Designing a minibinder against a Prevotella methyltransferase domain

The surface covered by the binder consisted of a helix, the loop leading into it, and a pair of neighboring strands bearing aromatic side chains. It belonged to a release factor glutamine methyltransferase N-terminal domain-containing protein from Prevotella sp. All structures and changes in binding described here came from computation, not experiment.

Target sequence: MKYETLWHRLTGIYDTDEAKAIVRWMLDVRFGLSLTDIVCGKIDEMSETEQSELEAMMQRLEKAEPVQYVVGIAEFCGRTFHVEPGVLIPRPETGELCRWIVESIAVGTGAGV

Starting binder: GRRSRRRRYRRILRKAVTLILKALGPSPEVQERAVRLAERQFESIDSETHLINFLQYVLVGLLEALEARQ

This is the structural model for those sequences.
């Protein structure tokens, strides 16, 4: 089972770069495989149970289920949150908004402003 | 109905964001832009759970940004 074969299965739904990112993130977070591990062929070294689990996850992604629900977590502002269907998946723009708000306020330079 | 609830959630969310911004004291231009950016998330808010999740993410994001300034 190769990384290229995995993300090619998603290109009917996602553009190529997004499909690659989805599969890479899933392999990292769920199975602990870094990009280096993937290049070194570590996907083939996964147990039969792990490969069966990976196949089941890929089938959910092929049905356009958000990868955060498939993996069960979402990353936001450097933190990890449990998510499942029915829970709002945090968008990066919300974090950008929060950072921008804090940068726009002179709390550290103008106490009592 | 569902559309009525979604409109109510949008009003609640707008008011909450506005109150947070007034408490933090940014300029009117920053307030207006922040409200506009937050409104993109309103299209995803479809339940009371979504509203709560969004407010939790805003709280976490603000706290993390404040900590990063230190």
């Amino acid at each position: 089972m190769k990384y290229e074969t995995l993300w090619h299965r998603l290109t009917g739904i996602y553009d190529t770069d997004e499909a690659k990112a989805i599969v890479r993130w899933m392999l990292d977070v769920r199975f602990g495989l870094s990009l280096t591990d993937i290049v070194c062929g570590k996907i083939d070294e996964m147990s039969e149970t792990e490969q069966s689990e990976l196949e089941a996850m890929m089938q959910r992604l092929e049905k356009a289920e958000p990868v955060q629900y498939v993996v069960g977590i979402a990353e936001f502002c450097g933190r990890t949150f449990h998510v499942e269907p029915g829970v709002l998946i945090p968008r990066p723009e919300t974090g950008e908004l929060c950072r921008w708000i804090v940068e726009s306020i002179a709390v550290g330079t103008g106490a009592g402003v | 109905g569902r559309r009525s609830r979604r409109r109510r959630y949008r009003r609640i969310l707008r008011k909450a964001v506005t109150l947070i911004l007034k408490a933090l004291g940014p300029s009117p231009e920053v307030q207006e832009r922040a409200v506009r950016l937050a409104e993109r998330q309103f299209e995803s808010i479809d339940s009371e759970t979504h509203l709560i999740n969004f407010l939790q993410y805003v709280l976490v994001g603000l706290l993390e940004a404040l900590e990063a300034r230190q």

The binder had 70 residues and three helices. Each variant carried one mutation and was compared with the template, the best design up to that point.

1. Y57F removed a hydroxyl from binder helix 3. The tyrosine had packed against target F76, F81, L88 and P90 and hydrogen-bonded to the L88 backbone. The variant ranked far lower and was dropped. It had no reliable pose to inspect, but phenylalanine cannot make that side-chain bond, which may have anchored the ring.

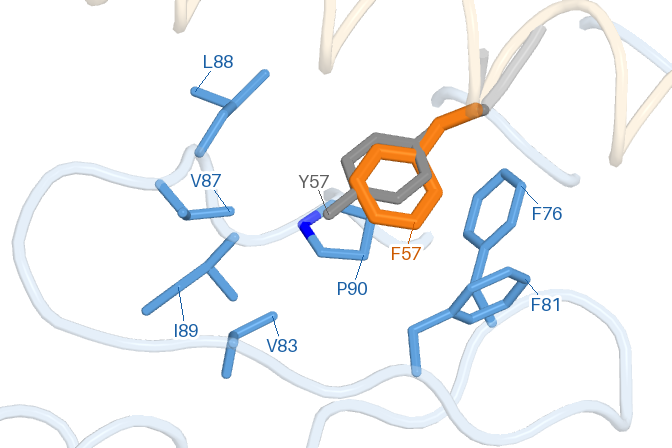
Y57F near target F76, F81, L88 and P90, with the old side chain gray, the new one orange and target residues blue. Each close-up shows one of several predicted models, with close polar atoms joined by dashes; the text follows the consensus of the predictions, so the two can differ.

2. S4A changed a helix 1 serine that made no consistent contact with the target. Predicted affinity was higher, and the variant became the template. Alanine made no consistent contact either, so the interface offered no explanation, although alanine does generally favor helices.

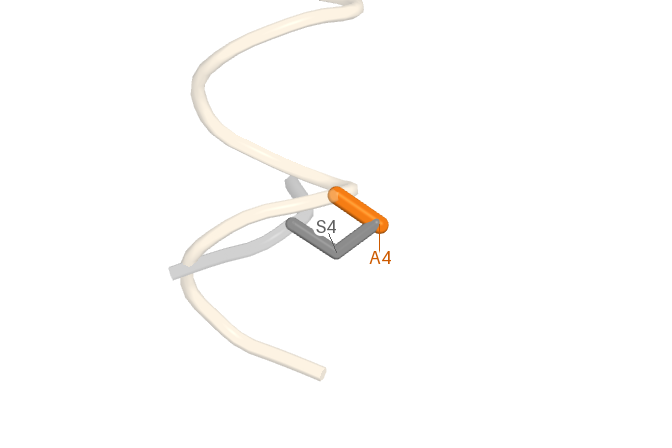
S4A, with no target residue near enough to draw.

3. V30I enlarged a helix 2 valine that lay against target W100 and S104. The modelled interaction got weaker, so valine stayed. Isoleucine kept the same partners, while binder H50 lost contact with target V87. The added bulk may have nudged the binder out of place.

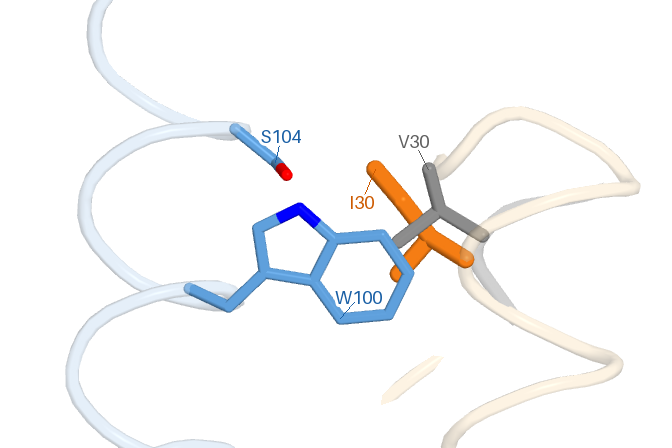
V30I beside target W100 and S104, with the old binder overlaid on the new pose.

4. N53Q lengthened a helix 3 asparagine that touched target L88 and hydrogen-bonded to its backbone. This variant scored far below the template and was discarded. Glutamine kept both interactions and also reached target V87, which binder H50 no longer touched. The longer amide perhaps fitted the loop with some strain, but the contacts did not explain so large a drop.

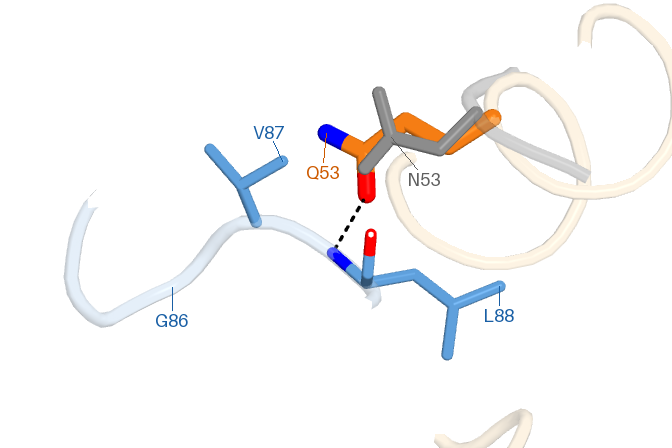
N53Q beside target G86, V87 and L88.

5. Q41E put a negative charge in helix 2, where glutamine had hydrogen-bonded to target R91. It ranked worse and was not kept. Glutamate packed against R91 and formed a salt bridge with it, and binder V30 reached target I101, but binder A34 and L37 lost target I101 and W100, respectively. The charge pair apparently did not compensate for the altered packing.

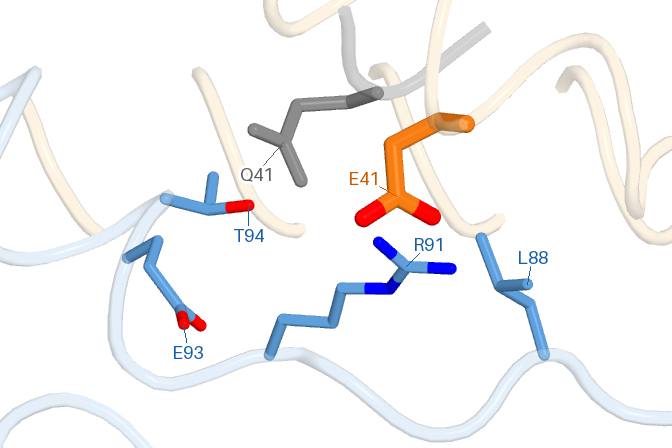
Q41E with target L88, R91, E93 and T94.

6. V30L placed leucine at the helix 2 position that touched target W100 and S104. Predicted affinity was lower, and the template stood. Leucine retained only W100. Binder L37 and Q41 found new partners, but binder L21 and A34 both left target I101. Together with isoleucine, this suggested little room for anything larger than valine.

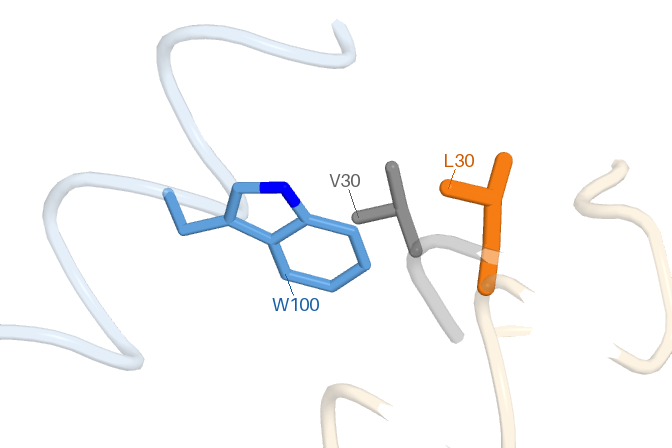
V30L beside target W100, with the old binder overlaid on the new pose.

7. S44D altered a binder loop serine that only grazed target L88. The variant scored above the template and replaced it. Aspartate had no stable target contact, but binder Q41 gained hydrogen bonds involving target R91 and the E93 backbone, and packed against E93. Binder L37 lost target W100. The benefit was probably indirect, perhaps through the positioning of the end of helix 2.

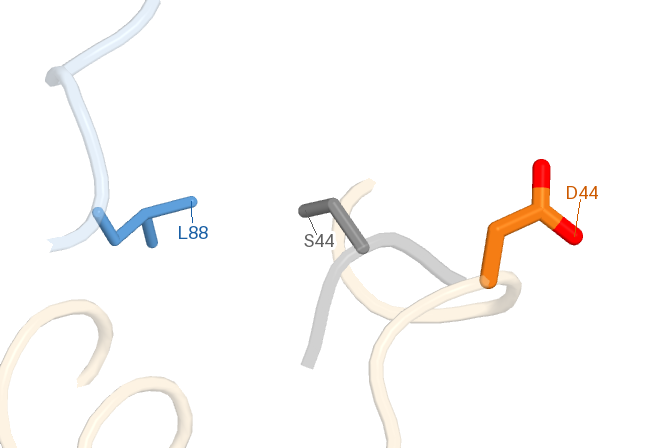
S44D near target L88.

8. V58A shortened a helix 3 valine in light contact with target T94 and C98. The mutation weakened the modelled interaction and was rejected. Alanine brushed only C98. Binder D44 gained a salt bridge to target R91 and binder L37 regained target W100, but binder Q41 lost its recently acquired contacts. Valine may have helped support that arrangement.

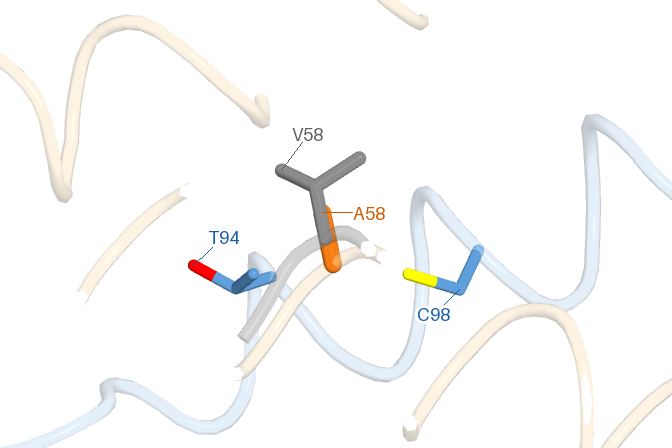
V58A near target T94 and C98.

9. A34E introduced an acid into helix 2, where alanine had rested against target I101. The result ranked far worse, and alanine remained. No dependable pose emerged. A larger, charged side chain would plausibly crowd this nonpolar spot and be costly to shield from water.

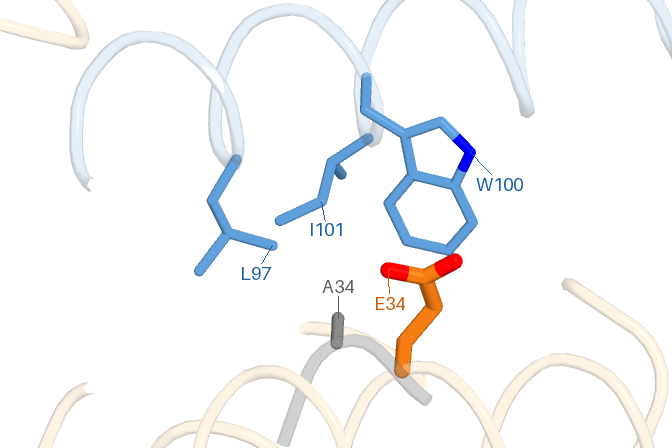
A34E near target L97, W100 and I101, with the variant overlaid on the earlier design's pose.

10. A16R replaced a helix 1 alanine with no regular partner on the target. The variant ranked higher and became the template, which now carried S4A, S44D and A16R. Arginine found no regular partner either, and binder L24 lost target I105. The contacts left the gain unexplained.

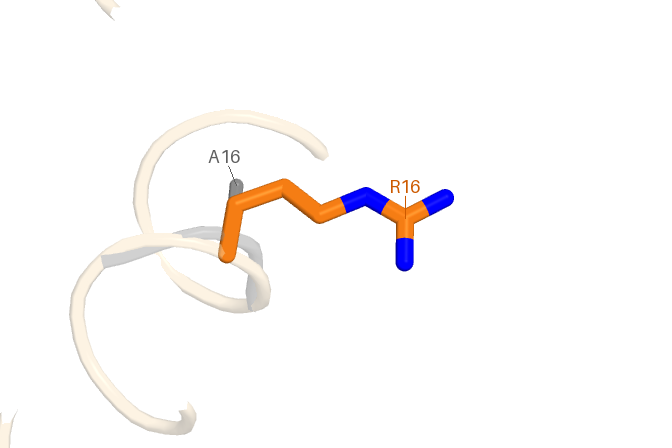
A16R, with no target residue within drawing range.

11. Y57F was made again in the updated template, where the tyrosine still touched target F76, F81, L88 and P90 and bonded to the L88 backbone. It scored far below the template and was set aside. This time a pose showed the ring retaining F76, F81 and P90 but losing both interactions with L88. Contacts also shifted toward target R91 and away from I101 and S104. The hydroxyl therefore seemed to help hold the whole binder in register.

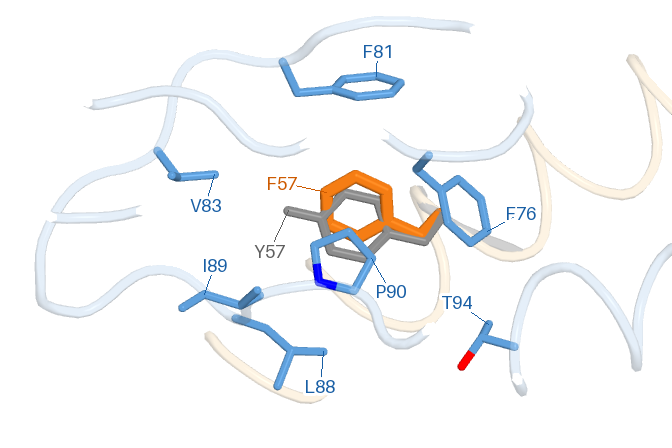
Y57F with target F76, F81, L88, P90 and T94.

12. A34Y substituted an aromatic ring for the helix 2 alanine against target I101. Predicted affinity fell, and the mutation was not retained. Tyrosine lay against target L97 and W100 instead, while binder L37 lost target L97 and neighboring contacts rearranged. Since glutamate had also ranked lower, the position probably needed a small side chain.

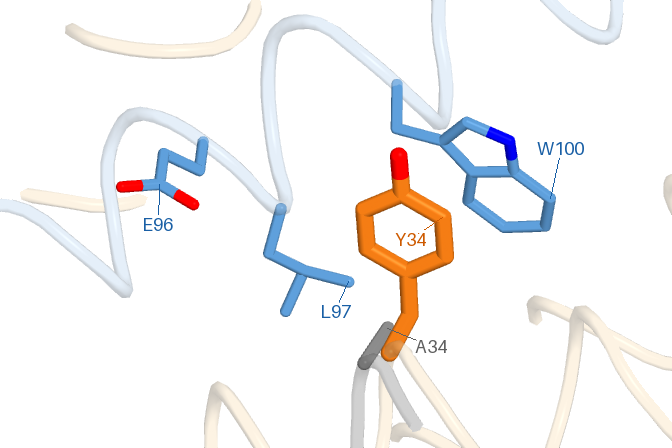
A34Y with target E96, L97 and W100, with the old binder overlaid on the new pose.

13. V60L extended a helix 3 valine that sat against target F76 and F81. The modelled interaction became much weaker, leaving the template unchanged. Leucine kept F81 but exchanged F76 for target R79, and binder P26, V30 and A34 each lost a partner at the far end of the target helix. Compact valine likely fitted the aromatic pair in a way that leucine could not.

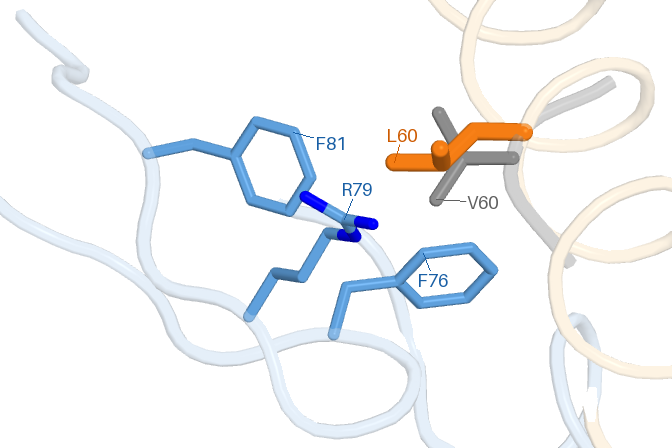
V60L beside target F76, R79 and F81.

14. A38F put a large ring in helix 2, where alanine had only just reached target L97. This variant ranked better and was adopted as the template. Phenylalanine packed against target L97, C98 and I101. Binder P26 and V30 also gained target I101, and binder L24 regained target I105. The ring probably filled vacant nonpolar space, which position 34, one turn away, seemed to lack.

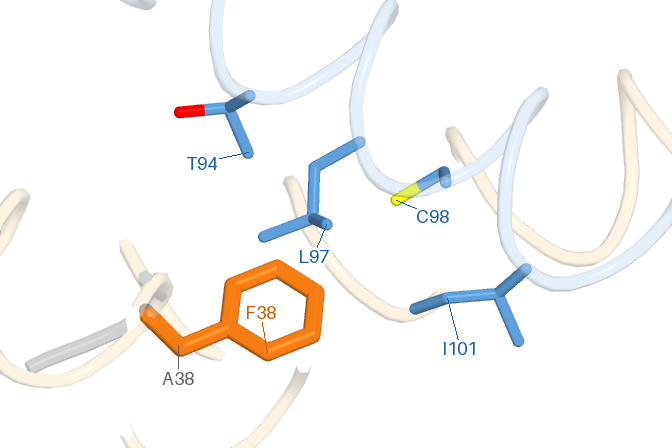
A38F with target T94, L97, C98 and I101.

15. Y57E exchanged the helix 3 tyrosine, with its aromatic packing and bond to the target L88 backbone, for glutamate. Predicted affinity was far lower, so tyrosine stayed. The prediction settled on no trustworthy pose. Glutamate lacked both the ring and the hydroxyl, and presumably brought charge into a largely nonpolar site.

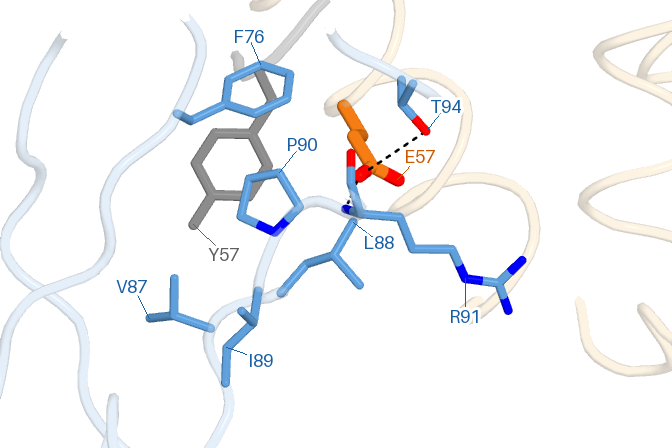
Y57E near target F76, L88, P90 and R91.

16. H50T changed a helix 3 histidine that touched target L88 and hydrogen-bonded to the target G86 backbone. The variant ranked about level with the template, which was retained. Threonine kept the L88 contact without the G86 bond, suggesting that this bond contributed little.

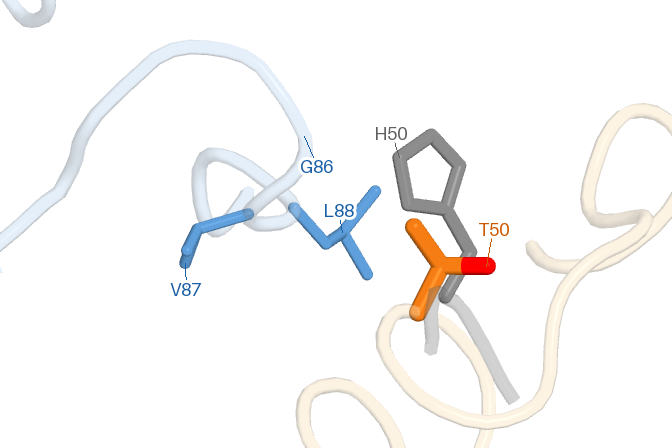
H50T beside target G86, V87 and L88.

The best design overall was variant 14, combining S4A, A16R, A38F and S44D. It ranked far higher than the starting binder, and its interface was predicted with confidence.

Final binder: GRRARRRRYRRILRKRVTLILKALGPSPEVQERAVRLFERQFEDIDSETHLINFLQYVLVGLLEALEARQ

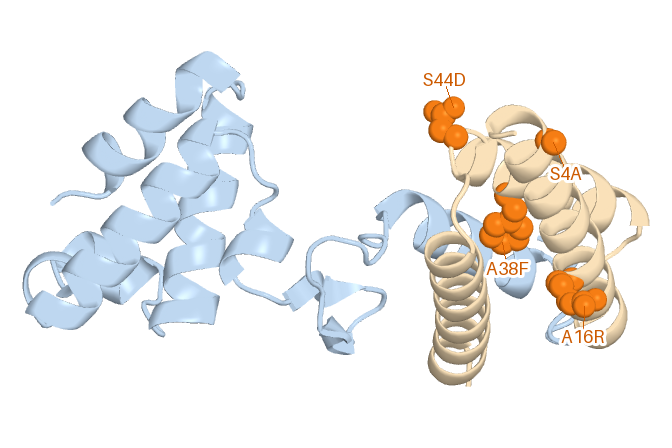
The final complex, with the target pale blue, the binder pale orange and side chains that differ from the start as orange spheres.

At the target's loop and strands, the predictions favored a precise fit from binder helix 3: tyrosine at 57 and asparagine at 53, both bonding to the target L88 backbone, and valine at 60 against target F76 and F81. Removing the hydroxyl, introducing an acid at 57, or lengthening 53 or 60 carried large predicted penalties. Binder position 50 tolerated threonine.

Along the target helix, the predictions favored nonpolar side chains sized to the available space: phenylalanine at binder position 38 against target L97, C98 and I101, alanine at 34, and valine at 30 and 58. They disfavored extra bulk at 30 or 34, an acid at 34, and trimming 58. At the polar edge, binder Q41 was preferred to glutamate despite the salt bridge on offer with target R91. Binder A4, R16 and D44 were also favored, though without steady target contacts to show why.